# Nanobody variants against Diablo homolog

The target was Diablo homolog, mitochondrial.

Target sequence: MASLPRRLLWSVSYIVRESFPIVSKRNCVSLLQGSWRKVLSVGVGTSLCAIPVGQRSEPTLSSESLIKRAASLVADSSSTFLSQTTYALVESLTEYTTAVYTLISLQQKYSSLLDKINSNEESAIWQVIIGARVQINQLKEQYMKYESSWQRAVSLSEMAAEAAYQSGADQASMTVRNHIQIVQTQVQGARDQAHMAEVQLAASQTEEIKRTITEDKGNPPSGGSPRNSLSEEEDIPEAYLRED

Starting nanobody, numbered sequentially rather than by an antibody scheme: EVQLLESGGGLVQPGGSLRLSCAASGFTFKRHIMSWVRQAPGKGPEWVSGIMWIGGSPYYADSVQGRFTISRDNSKNTLYLQMNSLRAEDTAVYYCARVILIILAGGGIRFTVLSRGQGTLVTVSS

Folding the sequences together gives this model.
Amino acid sequence: MASLPRRLLWSVSYIVRESFPIVSKRNCVSLLQGSWRKVLSVGVGTSLCAIPVGQRSEPTLSSESLIKRAASLVADSSSTFLSQTTYALVESLTEYTTAVYTLISLQQKYSSLLDKINSNEESAIWQVIIGARVQINQLKEQYMKYESSWQRAVSLSEMAAEAAYQSGADQASMTVRNHIQIVQTQVQGARDQAHMAEVQLAASQTEEIKRTITEDKGNPPSGGSPRNSLSEEEDIPEAYLRED
Amino acid sequence: EVQLLESGGGLVQPGGSLRLSCAASGFTFKRHIMSWVRQAPGKGPEWVSGIMWIGGSPYYADSVQGRFTISRDNSKNTLYLQMNSLRAEDTAVYYCARVILIILAGGGIRFTVLSRGQGTLVTVSS
Repeated sequence: MASLPRRLLWSVSYIVRESFPIVSKRNCVSLLQGSWRKVLSVGVGTSLCAIPVGQRSEPTLSSESLIKRAASLVADSSSTFLSQTTYALVESLTEYTTAVYTLISLQQKYSSLLDKINSNEESAIWQVIIGARVQINQLKEQYMKYESSWQRAVSLSEMAAEAAYQSGADQASMTVRNHIQIVQTQVQGARDQAHMAEVQLAASQTEEIKRTITEDKGNPPSGGSPRNSLSEEEDIPEAYLRED
Repeated sequence: EVQLLESGGGLVQPGGSLRLSCAASGFTFKRHIMSWVRQAPGKGPEWVSGIMWIGGSPYYADSVQGRFTISRDNSKNTLYLQMNSLRAEDTAVYYCARVILIILAGGGIRFTVLSRGQGTLVTVSS
């Protein structure tokens, strides 16, 4: 037994009582009264009917109910945006982390090869190292860009959760708030991995410096001078390197 | 002890040439990147050129590109700088430096000077 009321593409069980079913409705043609027939007759590819809220008898069409439904849709949409930006950020942080560990491995491999290669081979390996660091720089710029998008997605989702709560859409609000907590944990995990890779890179270079200083001190100083390094650290501008 | 002894500086006319040498001792020369740094009177230090461990991939400041050639002889523990087409602005004290390459987490490069010599003066004047 098909239930016509359930087919509420029509919101229809209404006020057909004002000369209407007569006039109504017909139903879903009670906008601007004289013009709603015309709206229905142009039905192809256009909005068929606009029903003023005051003519509807169902609670789901009140302004309060419509605002609640809209707040729920915003919350759902913000959650999708948050998911997409979270995925992009985590993926980009992971690519960056992998690139940093790859650079550490390349540097260690090249240290082991210094006695076995000629100058042409060294030049080729150097170009690989330069290319790897250019890639790291590009990946860092990429994840920082997604960090900005993700921060905006978090802010939008927080506002959507509050709007849903204030509108009575408590389930939508709670779902979004839980989602924010989950993605914040996921992003923090990826950030921690990227940071660990950066610490490892710095540690590997510090160990090379310490090893060099230890080897220098292993040679007995002539005359017993204790001044082992009055040299100041001097940085060479990156503009003088072929980094492109 | 680490020693870097520069030589070959002097007075030369514009358009002339000089060859600087740096005798290194007290460390395993072939395991270190070497560099030339210069300091003109009244100016801060300026990086001139560097050369990798084996001698591949020499690199130069824009101001000397095409005029200066860095080279090294790891069997003699010696670093060289051939300076051609000298100009008055090349007047400076030239230092031999042992450097270490540091690659920063953002992909930047820094060269840290571990040691440098006392320098050799190059004067270019007519």

Nothing was measured in a lab: every structure and outcome here was a computed prediction.

## CDR3 and the edge of CDR1

The first variant combined Gly108 to Leu and Leu114 to Thr in CDR3. Gly108 had grazed target Arg133, and binder Leu114 had rested against target Thr212. Carrying both substitutions, the binder was predicted to attach less firmly, so the starting design remained the parent sequence. The variant could not be placed reliably on the target, leaving no contacts to explain the loss.

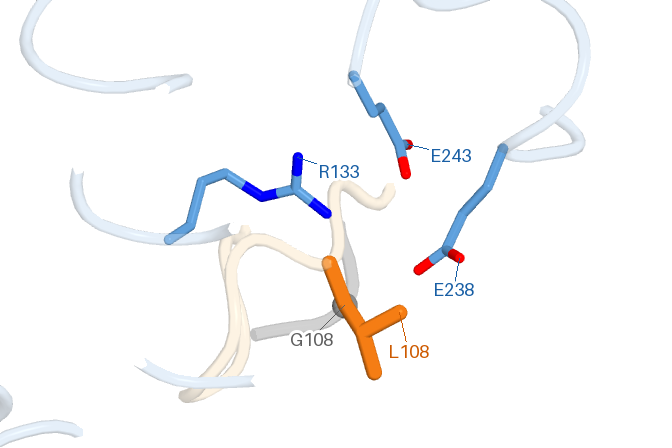
Gly108 to Leu, laid onto the parent's pose near target Arg133, Glu238 and Glu243, with the old residue gray, the new one orange and the target's residues blue. Only one of the repeated predictions is pictured each time, with dashes for its possible hydrogen bonds; the text goes by what most predictions agree on, which may be fewer bonds.

Binder Leu114 to Thr was next paired with Gly26 to Thr in CDR1, where the glycine backbone had hydrogen-bonded to target Asn219. The pair was a predicted loss for binding and was dropped. Again the pose was uncertain. Suspicion fell on the shared removal of leucine beside target Thr212, though that substitution was never tested alone.

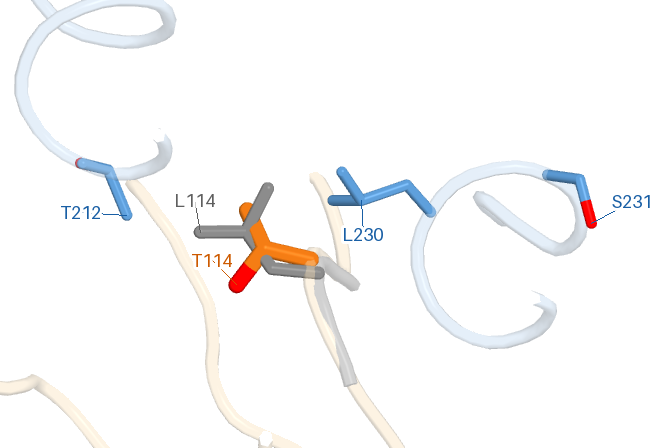
Binder Leu114 to Thr, with target Thr212, Leu230 and Ser231.

Ser115 to Thr changed a CDR3 residue that had made no consistent contact with the target. Modeling suggested that the binder retained about the same affinity, and the parent sequence was kept. The threonine only brushed target Pro221, so its extra methyl group probably buried too little surface to matter.

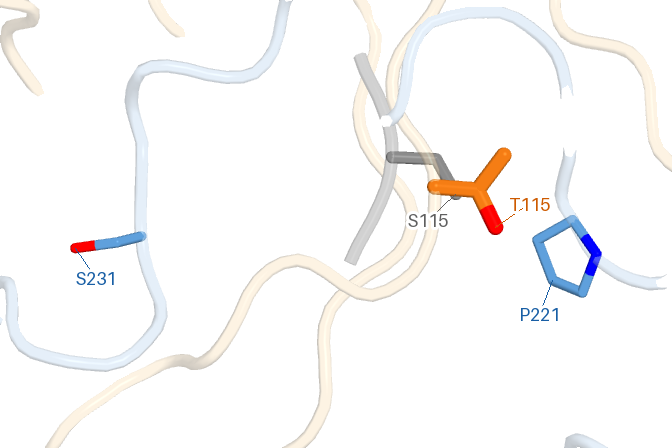
Binder Ser115 to Thr, with target Pro221 and Ser231.

## CDR2 and the body of CDR3

In CDR2, Trp53 to His replaced a large ring that had leaned on target Leu114 while its backbone hydrogen-bonded to target Glu122. This mutant was expected to bind far more avidly than the parent sequence, and it took over that role. Histidine kept both contacts and also lay against target Tyr110, forming a hydrogen bond with it. Nearby, binder Ser57 gained a backbone hydrogen bond to target Ser123. The smaller ring may have let the loop settle more closely against the target.

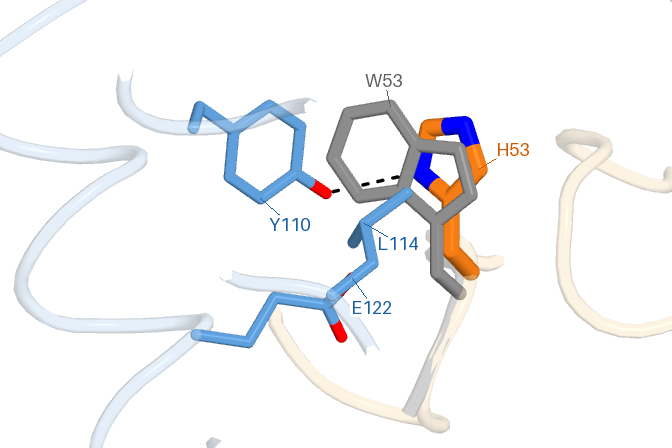
Binder Trp53 to His, with target Tyr110, Leu114 and Glu122.

His53 to Pro then came with Ile109 to Tyr in CDR3. The histidine had engaged target Tyr110, Leu114 and Glu122, and the isoleucine had lain against target Arg133 and Leu241. With both substitutions made, predicted binding went up, and both were carried forward.

Pro53 kept only the contact with target Leu114, and binder Ser57 lost its new backbone bond. Tyr109 kept the isoleucine's partners, reached target Glu238 and hydrogen-bonded to the backbone of target Ala239, while binder Leu101 came against target Leu241. The tyrosine's longer reach and hydroxyl offered a plausible explanation, but its share could not be separated from the proline's. The bond to target Tyr110 was evidently dispensable here, so histidine and proline may both have profited from being smaller than tryptophan.

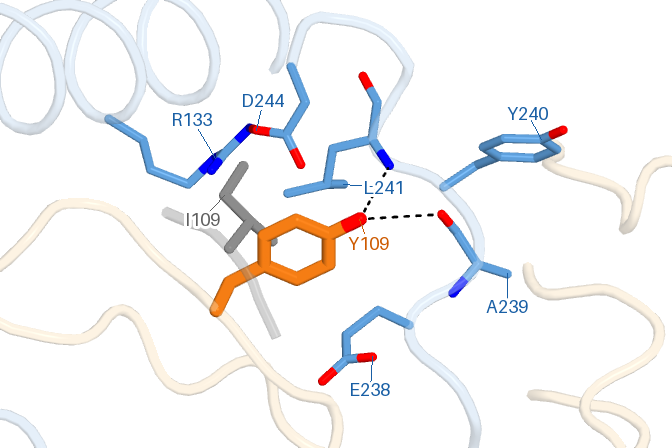
Binder Ile109 to Tyr, with target Arg133, Glu238, Ala239 and Leu241.

The next variant made Ile103 to Arg and Phe111 to Leu in CDR3. Ile103 had nestled against target Leu103 and Arg133, with a backbone hydrogen bond to target Gln205, and Phe111 had covered target Ile236. Carrying this pair, the binder was predicted to attach far less firmly, and neither substitution was kept.

Arg103 preserved the backbone bond, touched target Leu201, hydrogen-bonded to target Gln107 and formed a salt bridge with target Glu208. Leu111 met target Ala239. However, the original packing at both positions was gone, as were binder Ala105's contact with target Glu198 and binder Gly107's backbone bond to target Arg133. The new polar contacts apparently could not repay the lost hydrophobic fit and the disturbance along the loop.

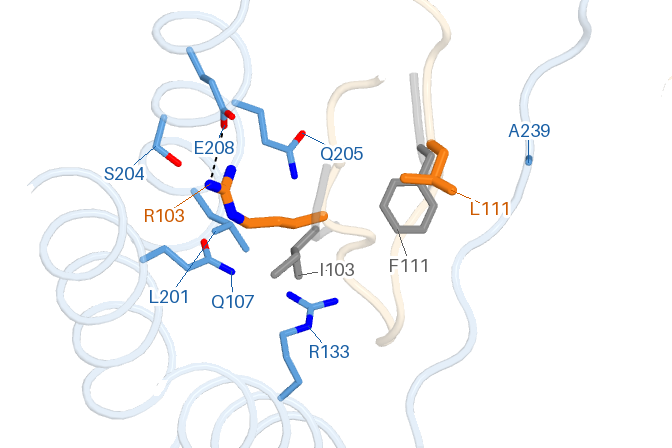
Binder Ile103 to Arg and Phe111 to Leu, with target Gln107, Arg133, Leu201, Gln205, Glu208 and Ala239.

Ile54 to Ser was combined with Tyr109 to Ile. Ile54 had spread over target Leu114, Asn118, Ser119 and Glu122, while Tyr109 had spanned target Arg133, Glu238, Ala239 and Leu241. The combination was a computed loss for binding, and the parent sequence stood. Ser54 kept the backbone bond to target Glu122 but no longer reached Leu114 or Asn118, and Ile109 touched only target Arg133 and Tyr240. Both smaller side chains probably left useful surface uncovered, which a new salt bridge from binder Arg110 to target Asp235 did not offset.

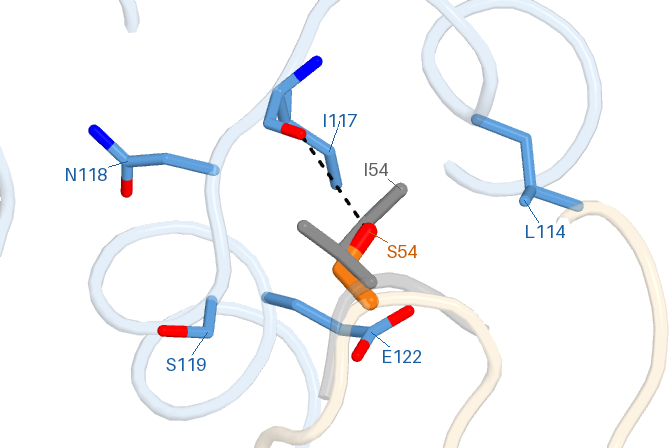
Binder Ile54 to Ser, with target Leu114, Ile117, Asn118, Ser119 and Glu122.

Arg98 to Ala came with Tyr109 to Phe. Arg98, at the base of CDR3, had formed a salt bridge with target Asp216, and the tyrosine had bonded to the backbone of target Ala239. Modeling suggested that the binder lost a great deal of affinity, and the variant was set aside. No dependable pose emerged. Removing the charge, the hydroxyl or both could have been responsible.

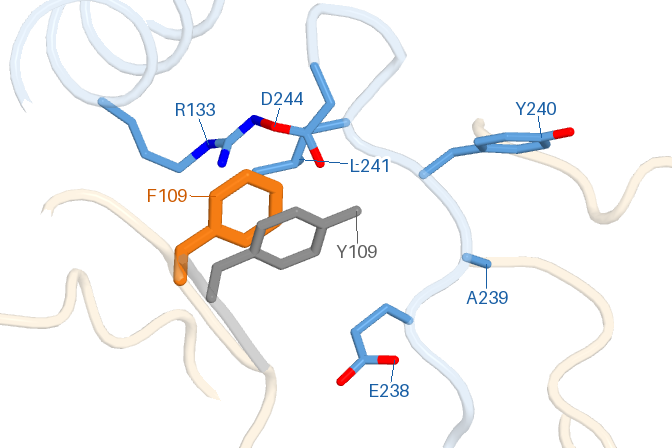
Binder Tyr109 to Phe, laid onto the parent's pose near target Arg133, Glu238, Ala239 and Leu241.

## CDR1 and the tip of CDR3

His32 to Leu altered a CDR1 residue that had sat against target Thr212. The mutant was expected to bind less avidly than the parent sequence and was not kept. Leucine still touched that threonine, though binder Leu101 lost its contact with target Leu241. The local contacts did not explain the result.

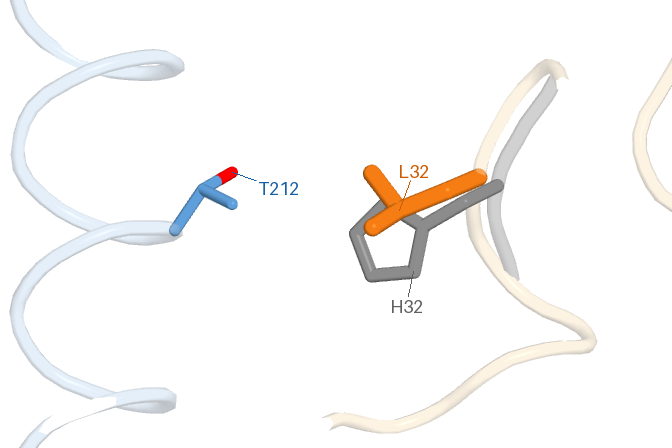
Binder His32 to Leu, with target Thr212.

Lys30 to Arg in CDR1 was paired with Gly106 to Asp in CDR3. In the parent sequence, Lys30 had only skimmed target Asp115, and Gly106 had made a backbone hydrogen bond to target Asn137. With these substitutions, predicted binding went up, and the variant became the parent sequence.

Arg30 formed a salt bridge with target Asp115 and a hydrogen bond to the backbone of target Leu114. Asp106 kept the backbone bond and settled against target Lys140. Arginine's broad guanidinium group can serve neighboring acceptors at once, and an acid suits the surroundings of a lysine, so either substitution or both may have helped.

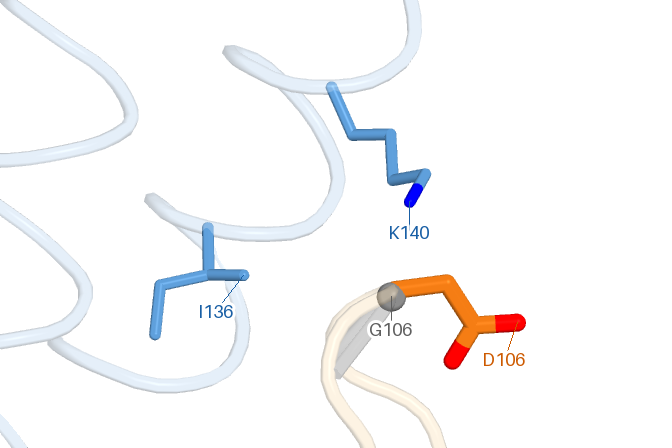
Binder Gly106 to Asp, with target Ile136 and Lys140.

Ile102 to Val and Gly107 to Ala followed, both in CDR3. Ile102 had rested on target Gln205, and Gly107's backbone had bonded to target Arg133. Carrying them, the binder was predicted to attach much less firmly, so the parent sequence stayed.

The pose shifted, and each new residue made only glancing contact with its former partner. Binder Ala105 lost its backbone bond to target Tyr96, and binder Trp47 and Met52 parted from target Pro237 and Tyr240, respectively, although some contacts formed elsewhere. Glycine permits backbone angles that alanine resists, so the loop may have changed shape, but the shorter valine could also have contributed.

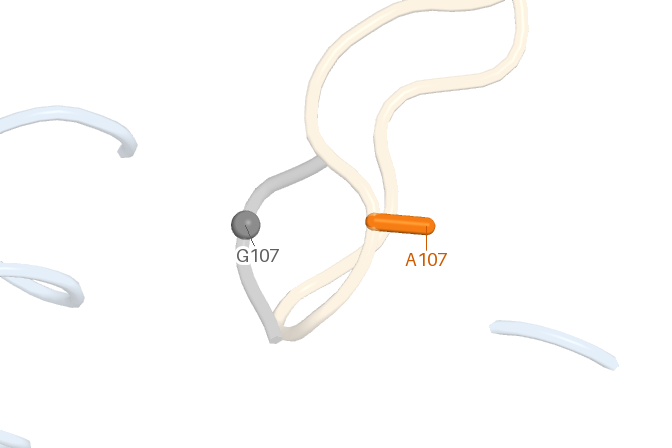
Binder Gly107 to Ala, with the parent laid onto the new pose and no target residue near enough to draw.

Ile102 to Ser was then tried with Asp106 to Gln. The isoleucine had touched target Gln205, and the aspartate target Asn137 and Lys140. This pair was a predicted loss for binding and was discarded. Ser102 still met target Gln205, but Gln106 found no lasting partner, and binder Arg30 lost its salt bridge to target Asp115. Binder Trp47 and Met52 lost the same contacts as in the previous variant, hinting that Ile102 helped set the binder's orientation, though it was never changed alone.

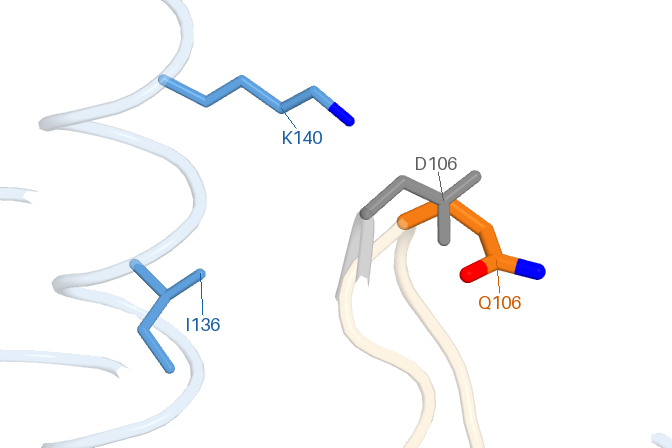
Binder Asp106 to Gln, with target Ile136 and Lys140.

## The flanks of the loops

Ser57 to Gly in CDR2 came with Thr112 to Ile in CDR3. Ser57 had hydrogen-bonded to target Ser123, and Thr112 had just reached target Glu233. Modeling suggested that the binder's affinity was about unchanged, and the parent sequence was retained. Gly57 bonded to target Ser123 through its backbone, perhaps standing in for the lost hydroxyl, while Ile112 only grazed target Ile209 and Glu233. Binder Met52 and Tyr59 lost contact with target Tyr240 at no evident net cost.

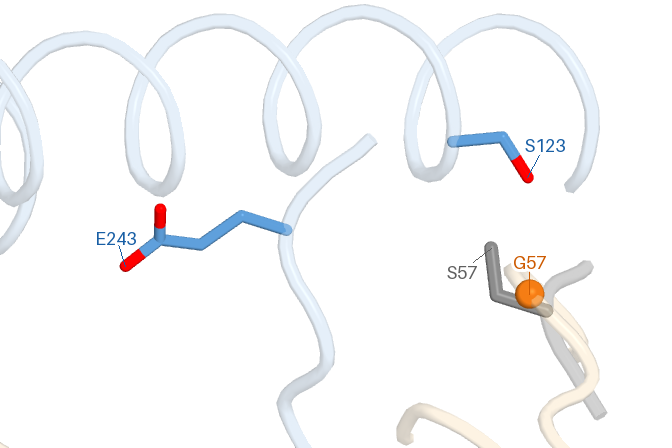
Binder Ser57 to Gly, with target Ser123 and Glu243.

Phe27 to Glu in CDR1 was combined with Ser115 to Lys in CDR3. Phe27 had lightly touched target Asp216 and Asn219, as Ser115 had target Asn228. The mutant was expected to bind far less avidly than the parent sequence and was dropped. Its placement was too uncertain to read contacts from. A phenylalanine here often supports the fold of CDR1, and glutamate might also have repelled target Asp216, but an effect of the lysine could not be excluded.

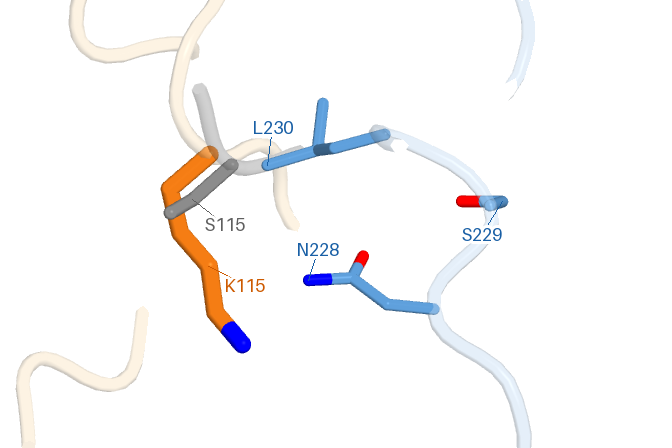
Binder Ser115 to Lys, with target Asn228, Ser229 and Leu230.

## The whole interface

The best design overall carried Lys30 to Arg, Trp53 to Pro, Gly106 to Asp and Ile109 to Tyr. It was predicted to bind far better than the starting nanobody, with a confidently modeled interface.

Final sequence: EVQLLESGGGLVQPGGSLRLSCAASGFTFRRHIMSWVRQAPGKGPEWVSGIMPIGGSPYYADSVQGRFTISRDNSKNTLYLQMNSLRAEDTAVYYCARVILIILADGGYRFTVLSRGQGTLVTVSS

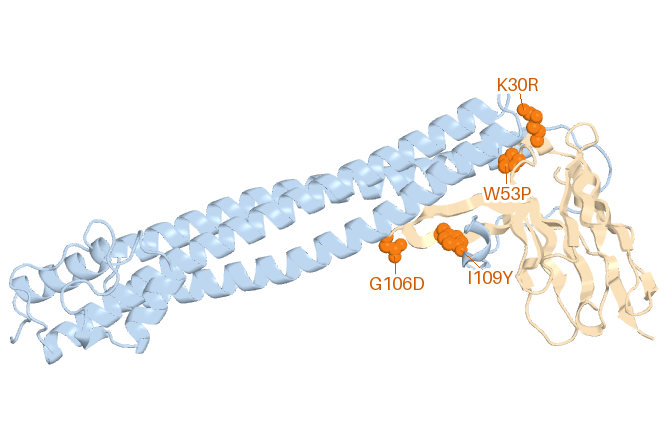
The final complex, with the target pale blue, the binder pale orange and the side chains that differ from the start as orange spheres.

The predictions favored a CDR3 that combined hydrophobic packing with backbone hydrogen bonds. Binder Ile102 and Ile103 lay by target Gln205 and Leu103, and the backbone of binder Ala105, Asp106 and Gly107 bonded to target Tyr96, Asn137 and Arg133. Aromatic side chains at binder positions 109 and 111 covered the target's stretch from Ile236 to Leu241, with the tyrosine also bonding to its backbone.

In CDR2, they favored a residue more compact than tryptophan at position 53 and a substantial hydrophobic one at 54, both against target Leu114, with the loop's backbone holding target Glu122. They also favored matched charges: binder Arg30 at target Asp115, binder Arg98 at target Asp216, and binder Asp106 near target Lys140.

Modest substitutions at binder positions 57, 112 and 115 made little predicted difference, whereas leucine at 32 was disfavored. On the evidence of paired substitutions only, the predictions also argued against shortening the binder's Ile54, Ile102, Phe111 or Leu114, placing a charge at 27 or 103, removing Arg98 or the Tyr109 hydroxyl, and giving Gly107 a side chain.